Nanobody variants against Gll3109

The nanobody covered a surface of Gll3109, a protein from Gloeobacterales, made of a helix and its neighbouring loops and strand. Leucine, valine and tyrosine side chains formed a largely nonpolar patch there, bordered by arginines. All structures and binding effects here were computed, so each should be read as a prediction, not a measurement.

Target sequence: MAKNKRTSQTPRQIPPGLPPVGPNRVVRLDPQAVLEAGNRVRIVDCRSASERRLMTIAGAVPFDARNFEINNPNKGVPVVCVSWLGGRSLVAAYRLAKQGYTAYDLKGGLAAWKTAGYPTIRAL

Starting nanobody: QVQLQESGGGLVQAGGSLRLSCAASGSISDFFAMTWYRQAPGKQREWVATMVNGEITDYASSVEGRFTLSRDNAKNTVYLQMNSLKPEDTAVYYCNLTDGFDDYWGQGTQVTVSS

Predicted complex (target, then binder):
Amino acid sequence: MAKNKRTSQTPRQIPPGLPPVGPNRVVRLDPQAVLEAGNRVRIVDCRSASERRLMTIAGAVPFDARNFEINNPNKGVPVVCVSWLGGRSLVAAYRLAKQGYTAYDLKGGLAAWKTAGYPTIRAL
Amino acid sequence: QVQLQESGGGLVQAGGSLRLSCAASGSISDFFAMTWYRQAPGKQREWVATMVNGEITDYASSVEGRFTLSRDNAKNTVYLQMNSLKPEDTAVYYCNLTDGFDDYWGQGTQVTVSS
Repeated sequence: MAKNKRTSQTPRQIPPGLPPVGPNRVVRLDPQAVLEAGNRVRIVDCRSASERRLMTIAGAVPFDARNFEINNPNKGVPVVCVSWLGGRSLVAAYRLAKQGYTAYDLKGGLAAWKTAGYPTIRAL
Repeated sequence: QVQLQESGGGLVQAGGSLRLSCAASGSISDFFAMTWYRQAPGKQREWVATMVNGEITDYASSVEGRFTLSRDNAKNTVYLQMNSLKPEDTAVYYCNLTDGFDDYWGQGTQVTVSS
């Protein structure tokens, strides 16, 4: 057996209630879809450290483009990238899709999340 | 760093057309997006249209079918062709460039659509 394909190449997983996304593609999600996905996705906050300290979504991890794959090796968990208006996070989501992640972007960013009344935290 | 220069705004009658340009210069990453946002008086800045890596485009539902992004051969200037303009399209239009780390913003160009 020349290669064990199952050890690091888990098939892309689409949480129930989320649209499918192909390789190297990104789908943008409304805030409600992200809220309902809960811990079935990993939130990636693509804003600066100072922005994240002031406000973020509970459980979010930082986007570190150089080291993200090292720090988040499980590509079976979909990512939802967030930024304030959805600009930086959309580019970050495409970068992660090229690295083999199932990637979503929060449509309208944290601004839309706040307008919908959804919870945020101060990160300490 | 990156500088953005916007142009093409102005006053136009409803139903008319304008073409906005955003030229980027400086130290630009290999992978970036150029995005148009707009801000009407008293409102939050809203996303209009994005071109990722000079190829992939997406539009807000309010402008889809009326606005079209394109780019020059060097991929550092994007154009927003705005057709069938409505008074609710009146806003300052801002160009943004981001590589996923940093945002760079233009000064904005005024678009006014009279009825």

Numbering runs sequentially along each chain, not by an antibody scheme. At the start, the binder's CDR1 placed Phe31 against target Val91, Tyr94 and Arg95, while CDR2 covered target Leu90 and Tyr94. CDR3 reached target Ala65, Arg88 and Arg95, and framework residues Tyr37 and Trp47 rested on target Leu85 and Arg28, respectively. Every variant was made by mutating the incumbent, the best binder so far.

1. Asp99→Gln, in the binder's CDR3, was predicted to strongly disfavor binding. The backbone of Asp99 had hydrogen-bonded to target Arg95, whereas the variant could not be placed reliably on the target. Glutamine has the same backbone, so that bond alone did not explain the loss, although a negative charge near Arg95 may have mattered. The starting design remained the incumbent.

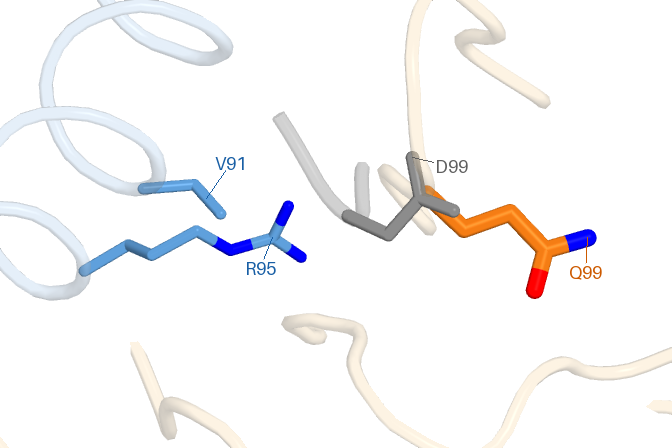
Asp99→Gln, with the old side chain in gray, the new one in orange, and target Val91 and Arg95 in blue. These views use one predicted model apiece and draw its polar contacts as dashes; only those that persist from model to model count as bonds in the text.

2. Phe31→Leu in CDR1, Thr50→Ser in CDR2 and Phe101→Tyr in CDR3 yielded a binder predicted to grip the target more firmly than the incumbent. Leu31 kept the packing against target Val91 and Arg95 and the backbone hydrogen bond to Arg95, but lost Tyr94. Thr50 had rested on target Leu90, while the smaller Ser50 only grazed Leu90 and Arg28. Tyr101 stayed on target Ala65, and binder Trp47 gained contact with target Lys107. No single mutation could be credited, and all three were carried forward.

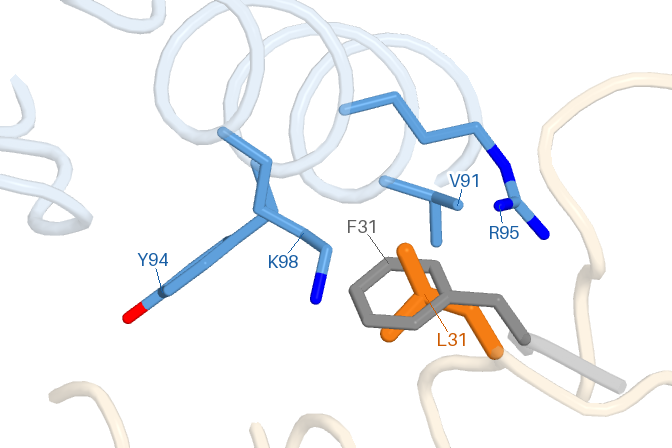
Phe31→Leu beside target Val91, Tyr94, Arg95 and Lys98.

3. Introducing Asp103→Lys in CDR3 was expected to lower binding sharply. Asp103 had lain against target Arg88 and formed a salt bridge with it, and the variant had no dependable binding mode. Reversing the charge probably turned that attraction into repulsion. Asp103 was kept.

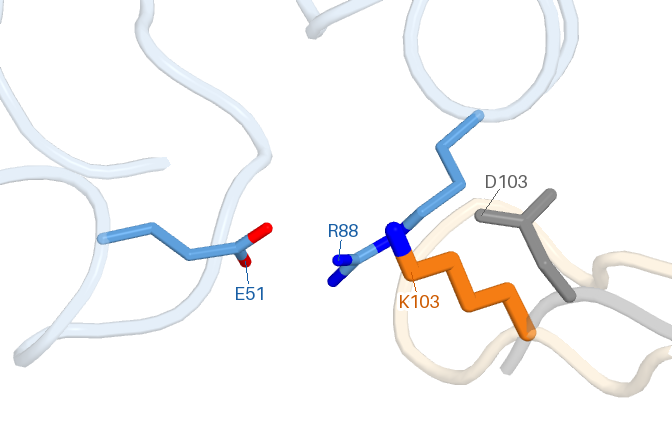
Asp103→Lys with target Glu51 and Arg88.

4. Introducing Ala33→Gly in CDR1, Val52→Leu in CDR2 and Asp99→Glu in CDR3 greatly decreased the predicted affinity. Val52 had sat against target Leu90 and Tyr94, while Ala33 had brushed target Val91, and Asp99 both Val91 and Arg95. No convincing complex emerged, and the variant was dropped. Crowding at position 52, a looser CDR1 or the longer acid could each have contributed.

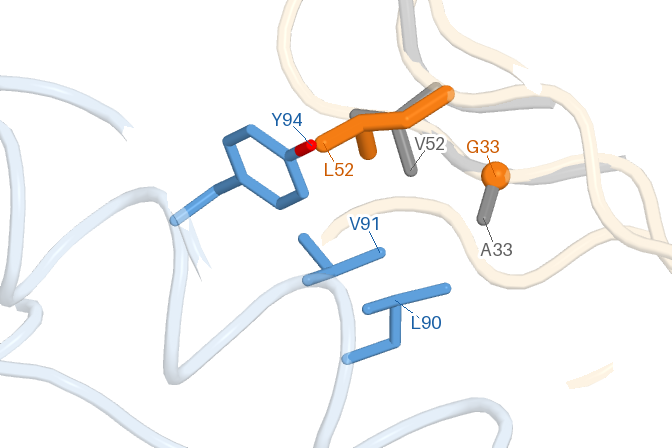
Val52→Leu and Ala33→Gly, laid onto the earlier design's pose, with target Leu90, Val91 and Tyr94.

5. Asp30→Tyr, within CDR1, disfavored binding in the model. Asp30 had formed a salt bridge with target Arg95, but tyrosine found no lasting partner. Binder Leu31 gained packing against target Tyr94, apparently too little to make up for the lost charge pair. The incumbent stood.

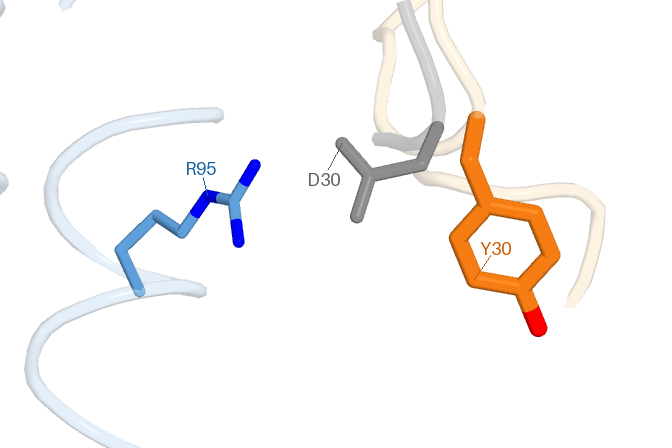
Asp30→Tyr with target Arg95.

6. Val52→Asn in CDR2 yielded a binder predicted to hold the target far less firmly than the incumbent. Valine had nestled against target Leu90 and Tyr94, and with asparagine the binder's placement became uncertain. A polar amide probably suited this patch poorly, since burying it costs hydrogen bonds to water. Val52 was retained.

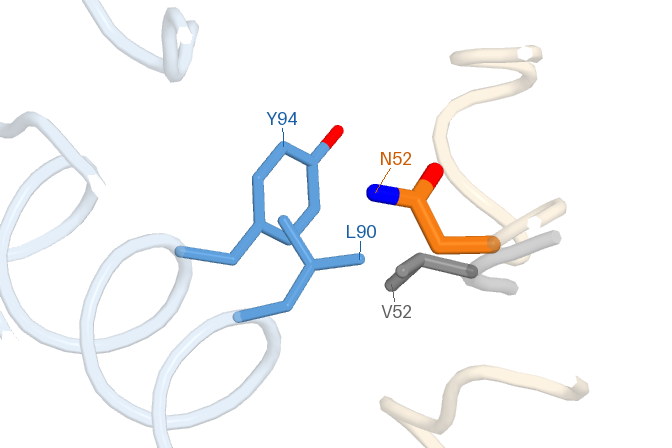
Val52→Asn beside target Leu90 and Tyr94.

7. Introducing Asp99→Glu, Gly100→Ser and Tyr101→Phe in CDR3 was expected to lower binding steeply. Asp99 had lightly touched target Val91 and Arg95, Gly100 had skimmed Cys46, Ala65, Arg88 and Val91, and Tyr101 had leaned on Ala65. The variant gave no reliable complex and was discarded. Because the starting design had accommodated Phe101, the other two mutations were the likelier causes, though neither was isolated.

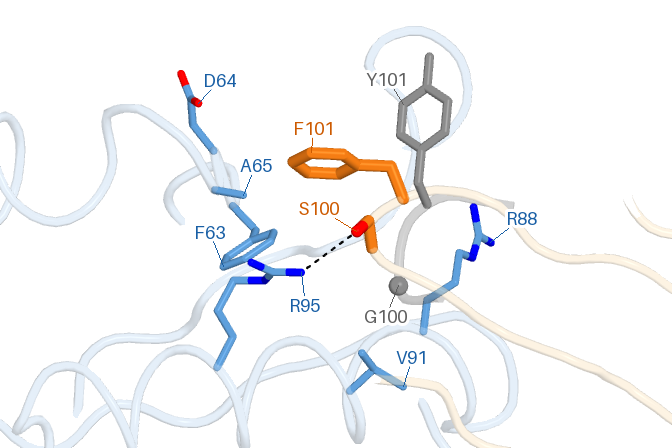
Tyr101→Phe and Gly100→Ser among target Phe63, Ala65, Arg88, Val91 and Arg95.

8. Introducing Gly100→Leu into CDR3 decreased the computed affinity. Where glycine had made only glancing contacts, leucine packed against target Phe63, Val91 and Ala92. Binder Asp103, however, lost its packing against target Arg88. The added bulk may have shifted the loop, buying new contacts at the cost of a more useful one. Gly100 stayed.

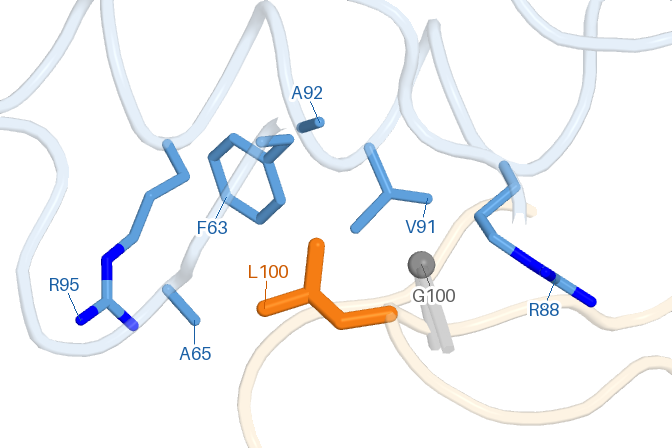
Gly100→Leu with target Phe63, Arg88, Val91 and Ala92.

9. Leu31→Phe, a reversion in CDR1, had a roughly neutral influence on predicted binding. The ring kept leucine's contacts with target Val91 and Arg95 and added Tyr94. Elsewhere, binder Asp99 regained its backbone hydrogen bond to target Arg95 and Tyr101 reached target Phe63, while Trp47 lost target Lys107. This suggested that the gain in variant 2 owed little to position 31. The incumbent kept Leu31.

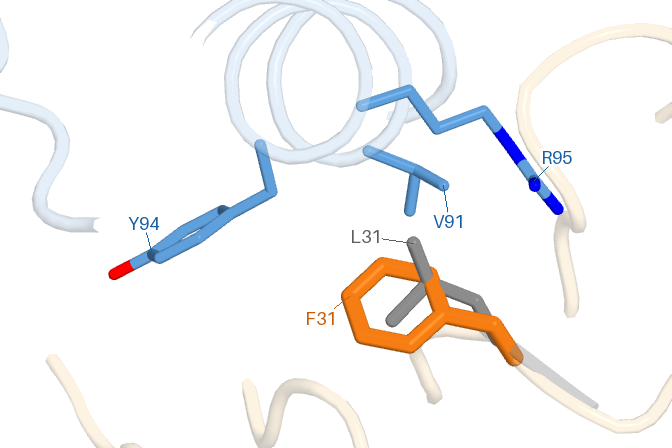
Leu31→Phe beside target Val91, Tyr94 and Arg95.

10. Leu31→Trp in CDR1, with Asp99→Phe and Tyr101→Gln in CDR3, yielded a binder with a much weaker predicted grip than the incumbent. Leu31 and, more lightly, Asp99 had met target Val91 and Arg95, while Tyr101 had covered target Ala65. The variant had no trustworthy placement and was set aside. Two large rings may have crowded the same stretch of helix, but the effects could not be separated.

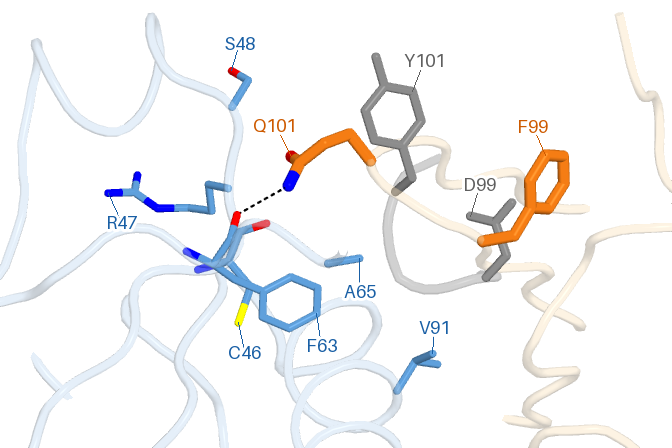
Tyr101→Gln and Asp99→Phe with target Cys46, Arg47, Ser48, Phe63, Ala65 and Val91.

11. Introducing Asp58→Glu in CDR2, with Thr98→Val and Asp103→Met in CDR3, was predicted to lower binding severely. Asp58 had just reached target Arg28 and Lys107, Thr98 had pressed on target Gly87 and Arg88, and Asp103 had paired with Arg88. No clear binding mode remained, and the incumbent stood. Loss of the salt bridge was a plausible cause, in line with variant 3, although the other mutations may have contributed.

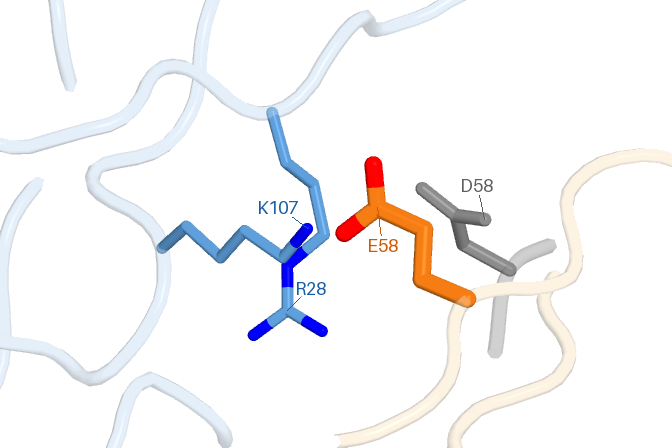
Asp58→Glu with target Arg28 and Lys107.

12. Introducing Thr57→Ile into CDR2 left the predicted affinity about unchanged. Threonine had contacted target Tyr94, whereas isoleucine lay against target Arg28 and Leu90. Binder Leu31 also picked up target Tyr94, and Tyr101 picked up target Arg66. The rearranged contacts brought no evident net benefit, and Thr57 was kept.

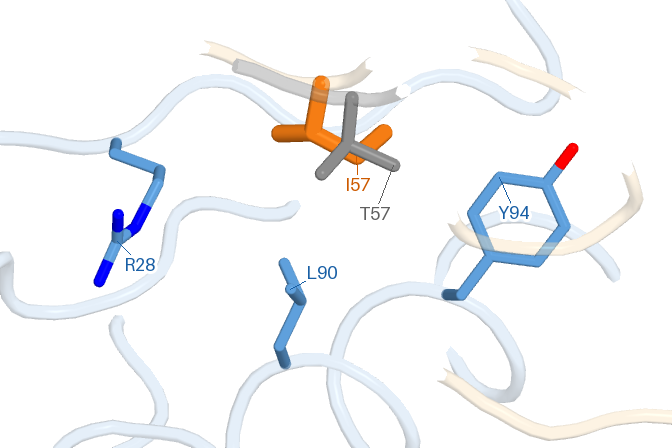
Thr57→Ile beside target Arg28, Leu90 and Tyr94.

13. Tyr101→Pro, within CDR3, heavily disfavored binding in the model. Tyrosine had rested on target Ala65, and the proline variant could not be positioned with confidence. Besides removing the aromatic ring, proline restricts the backbone and lacks an amide hydrogen, so it may have distorted the loop. The mutation was dropped.

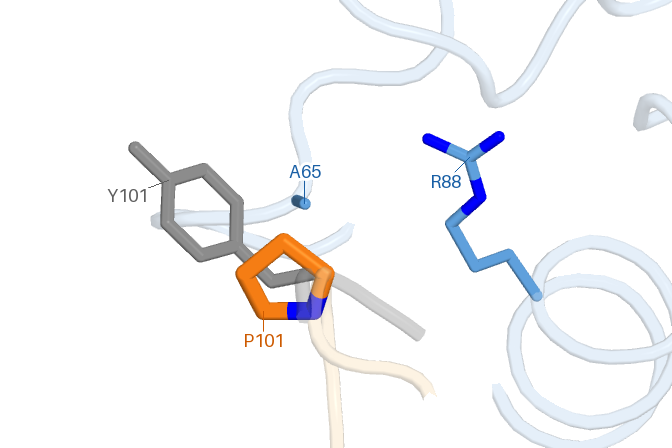
Tyr101→Pro with target Ala65 and Arg88.

14. Tyr101→Ala yielded a binder predicted to grip the target about as firmly as the incumbent. Packing against target Ala65 gave way to faint contacts with Ala65, Arg66 and Arg88. The ring therefore seemed dispensable, which pointed to backbone geometry as the trouble with proline. The incumbent retained Tyr101.

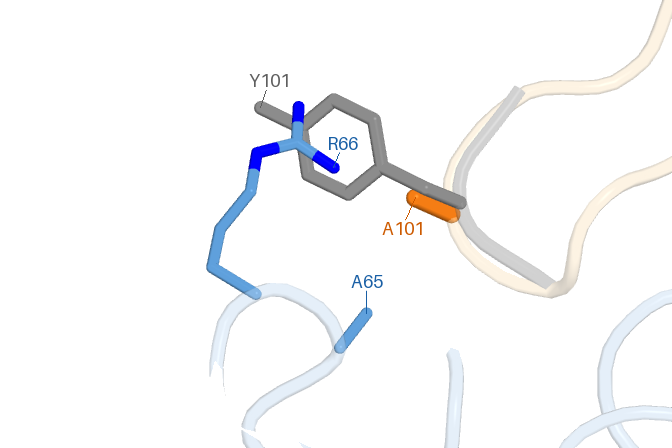
Tyr101→Ala with target Ala65 and Arg66.

15. Introducing Asp58→Tyr in CDR2 was expected to raise binding greatly. Aspartate had only skirted target Arg28 and Lys107. Tyrosine packed against target Arg28, Leu90 and Tyr94, and hydrogen-bonded to Tyr94 and the backbone of target Val26. Its ring probably extended the nonpolar interface while its hydroxyl anchored the edge. Elsewhere, binder Leu31 gained target Tyr94, Asp99 recovered its backbone hydrogen bond to target Arg95, and Tyr101 moved from target Ala65 to Phe63. This variant became the incumbent.

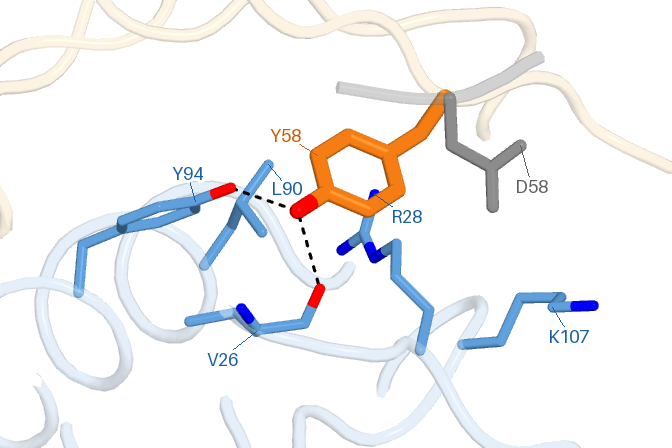
Asp58→Tyr among target Val26, Arg28, Leu90, Tyr94 and Lys107.

16. Introducing Ser29→Pro in CDR1, Ser50→Tyr in CDR2 and Asp103→Leu in CDR3 sharply decreased the computed affinity. Pro29 lost serine's slight contact with target Arg95. Tyr50 packed against target Gly86 and Leu90, where serine had only grazed Arg28 and Leu90. Leu103 still lay against target Arg88, but without the salt bridge. Binder Tyr37 and Tyr58 lost their hydrogen bonds to the target backbone at Gly87 and Val26, respectively, and Trp47 came off target Arg28. Both the missing charge and the bulk at position 50 were plausible causes, and the variant was not kept.

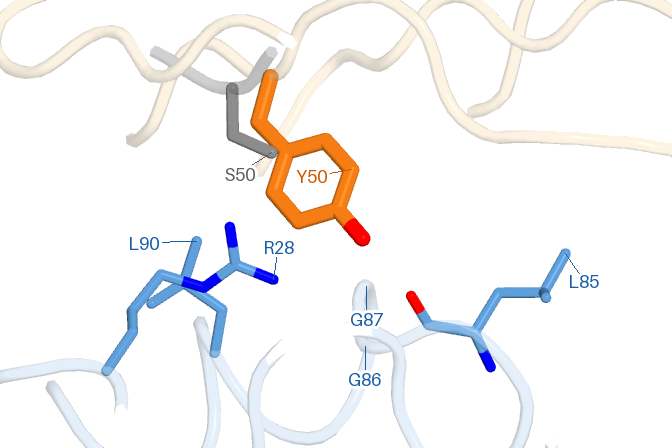
Ser50→Tyr with target Arg28, Leu85, Gly86, Gly87 and Leu90.

The best design overall was variant 15, which carried Phe31→Leu, Thr50→Ser, Asp58→Tyr and Phe101→Tyr. It was predicted to bind far better than the starting nanobody, with moderate confidence in the modelled interface.

Final nanobody: QVQLQESGGGLVQAGGSLRLSCAASGSISDLFAMTWYRQAPGKQREWVASMVNGEITYYASSVEGRFTLSRDNAKNTVYLQMNSLKPEDTAVYYCNLTDGYDDYWGQGTQVTVSS

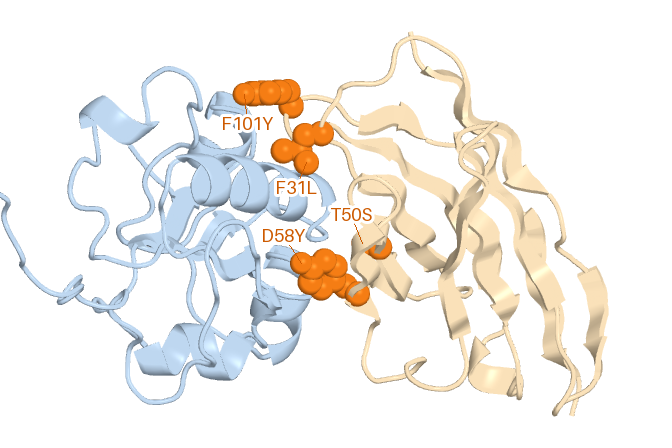
The whole final complex, with the target in pale blue, the binder in pale orange and the side chains that differ from the start as orange spheres.

Against this target, the predictions favored a binder that covered the nonpolar face of the helix and met its arginines with acids. Around target Leu90 and Tyr94, they favored tyrosine at binder position 58, which both packed and hydrogen-bonded, and the compact, nonpolar valine at 52. Leucine or phenylalanine at 31 served about equally over target Val91 and Arg95. Aspartate was favored at 103, opposite target Arg88, and at 30, opposite target Arg95. Binder Tyr37, Arg45, Trp47, Ile56 and Thr98 completed the interface, but none was tested alone.

In CDR3, the predictions also favored keeping Asp99 and Gly100, while position 101 tolerated alanine in place of tyrosine. They argued against a positive charge at 103, a polar amide at 52, a bulky side chain at 100 and proline at 101. Added packing did not improve predicted binding in variants that also disturbed the acids' contacts with target Arg88 or Arg95.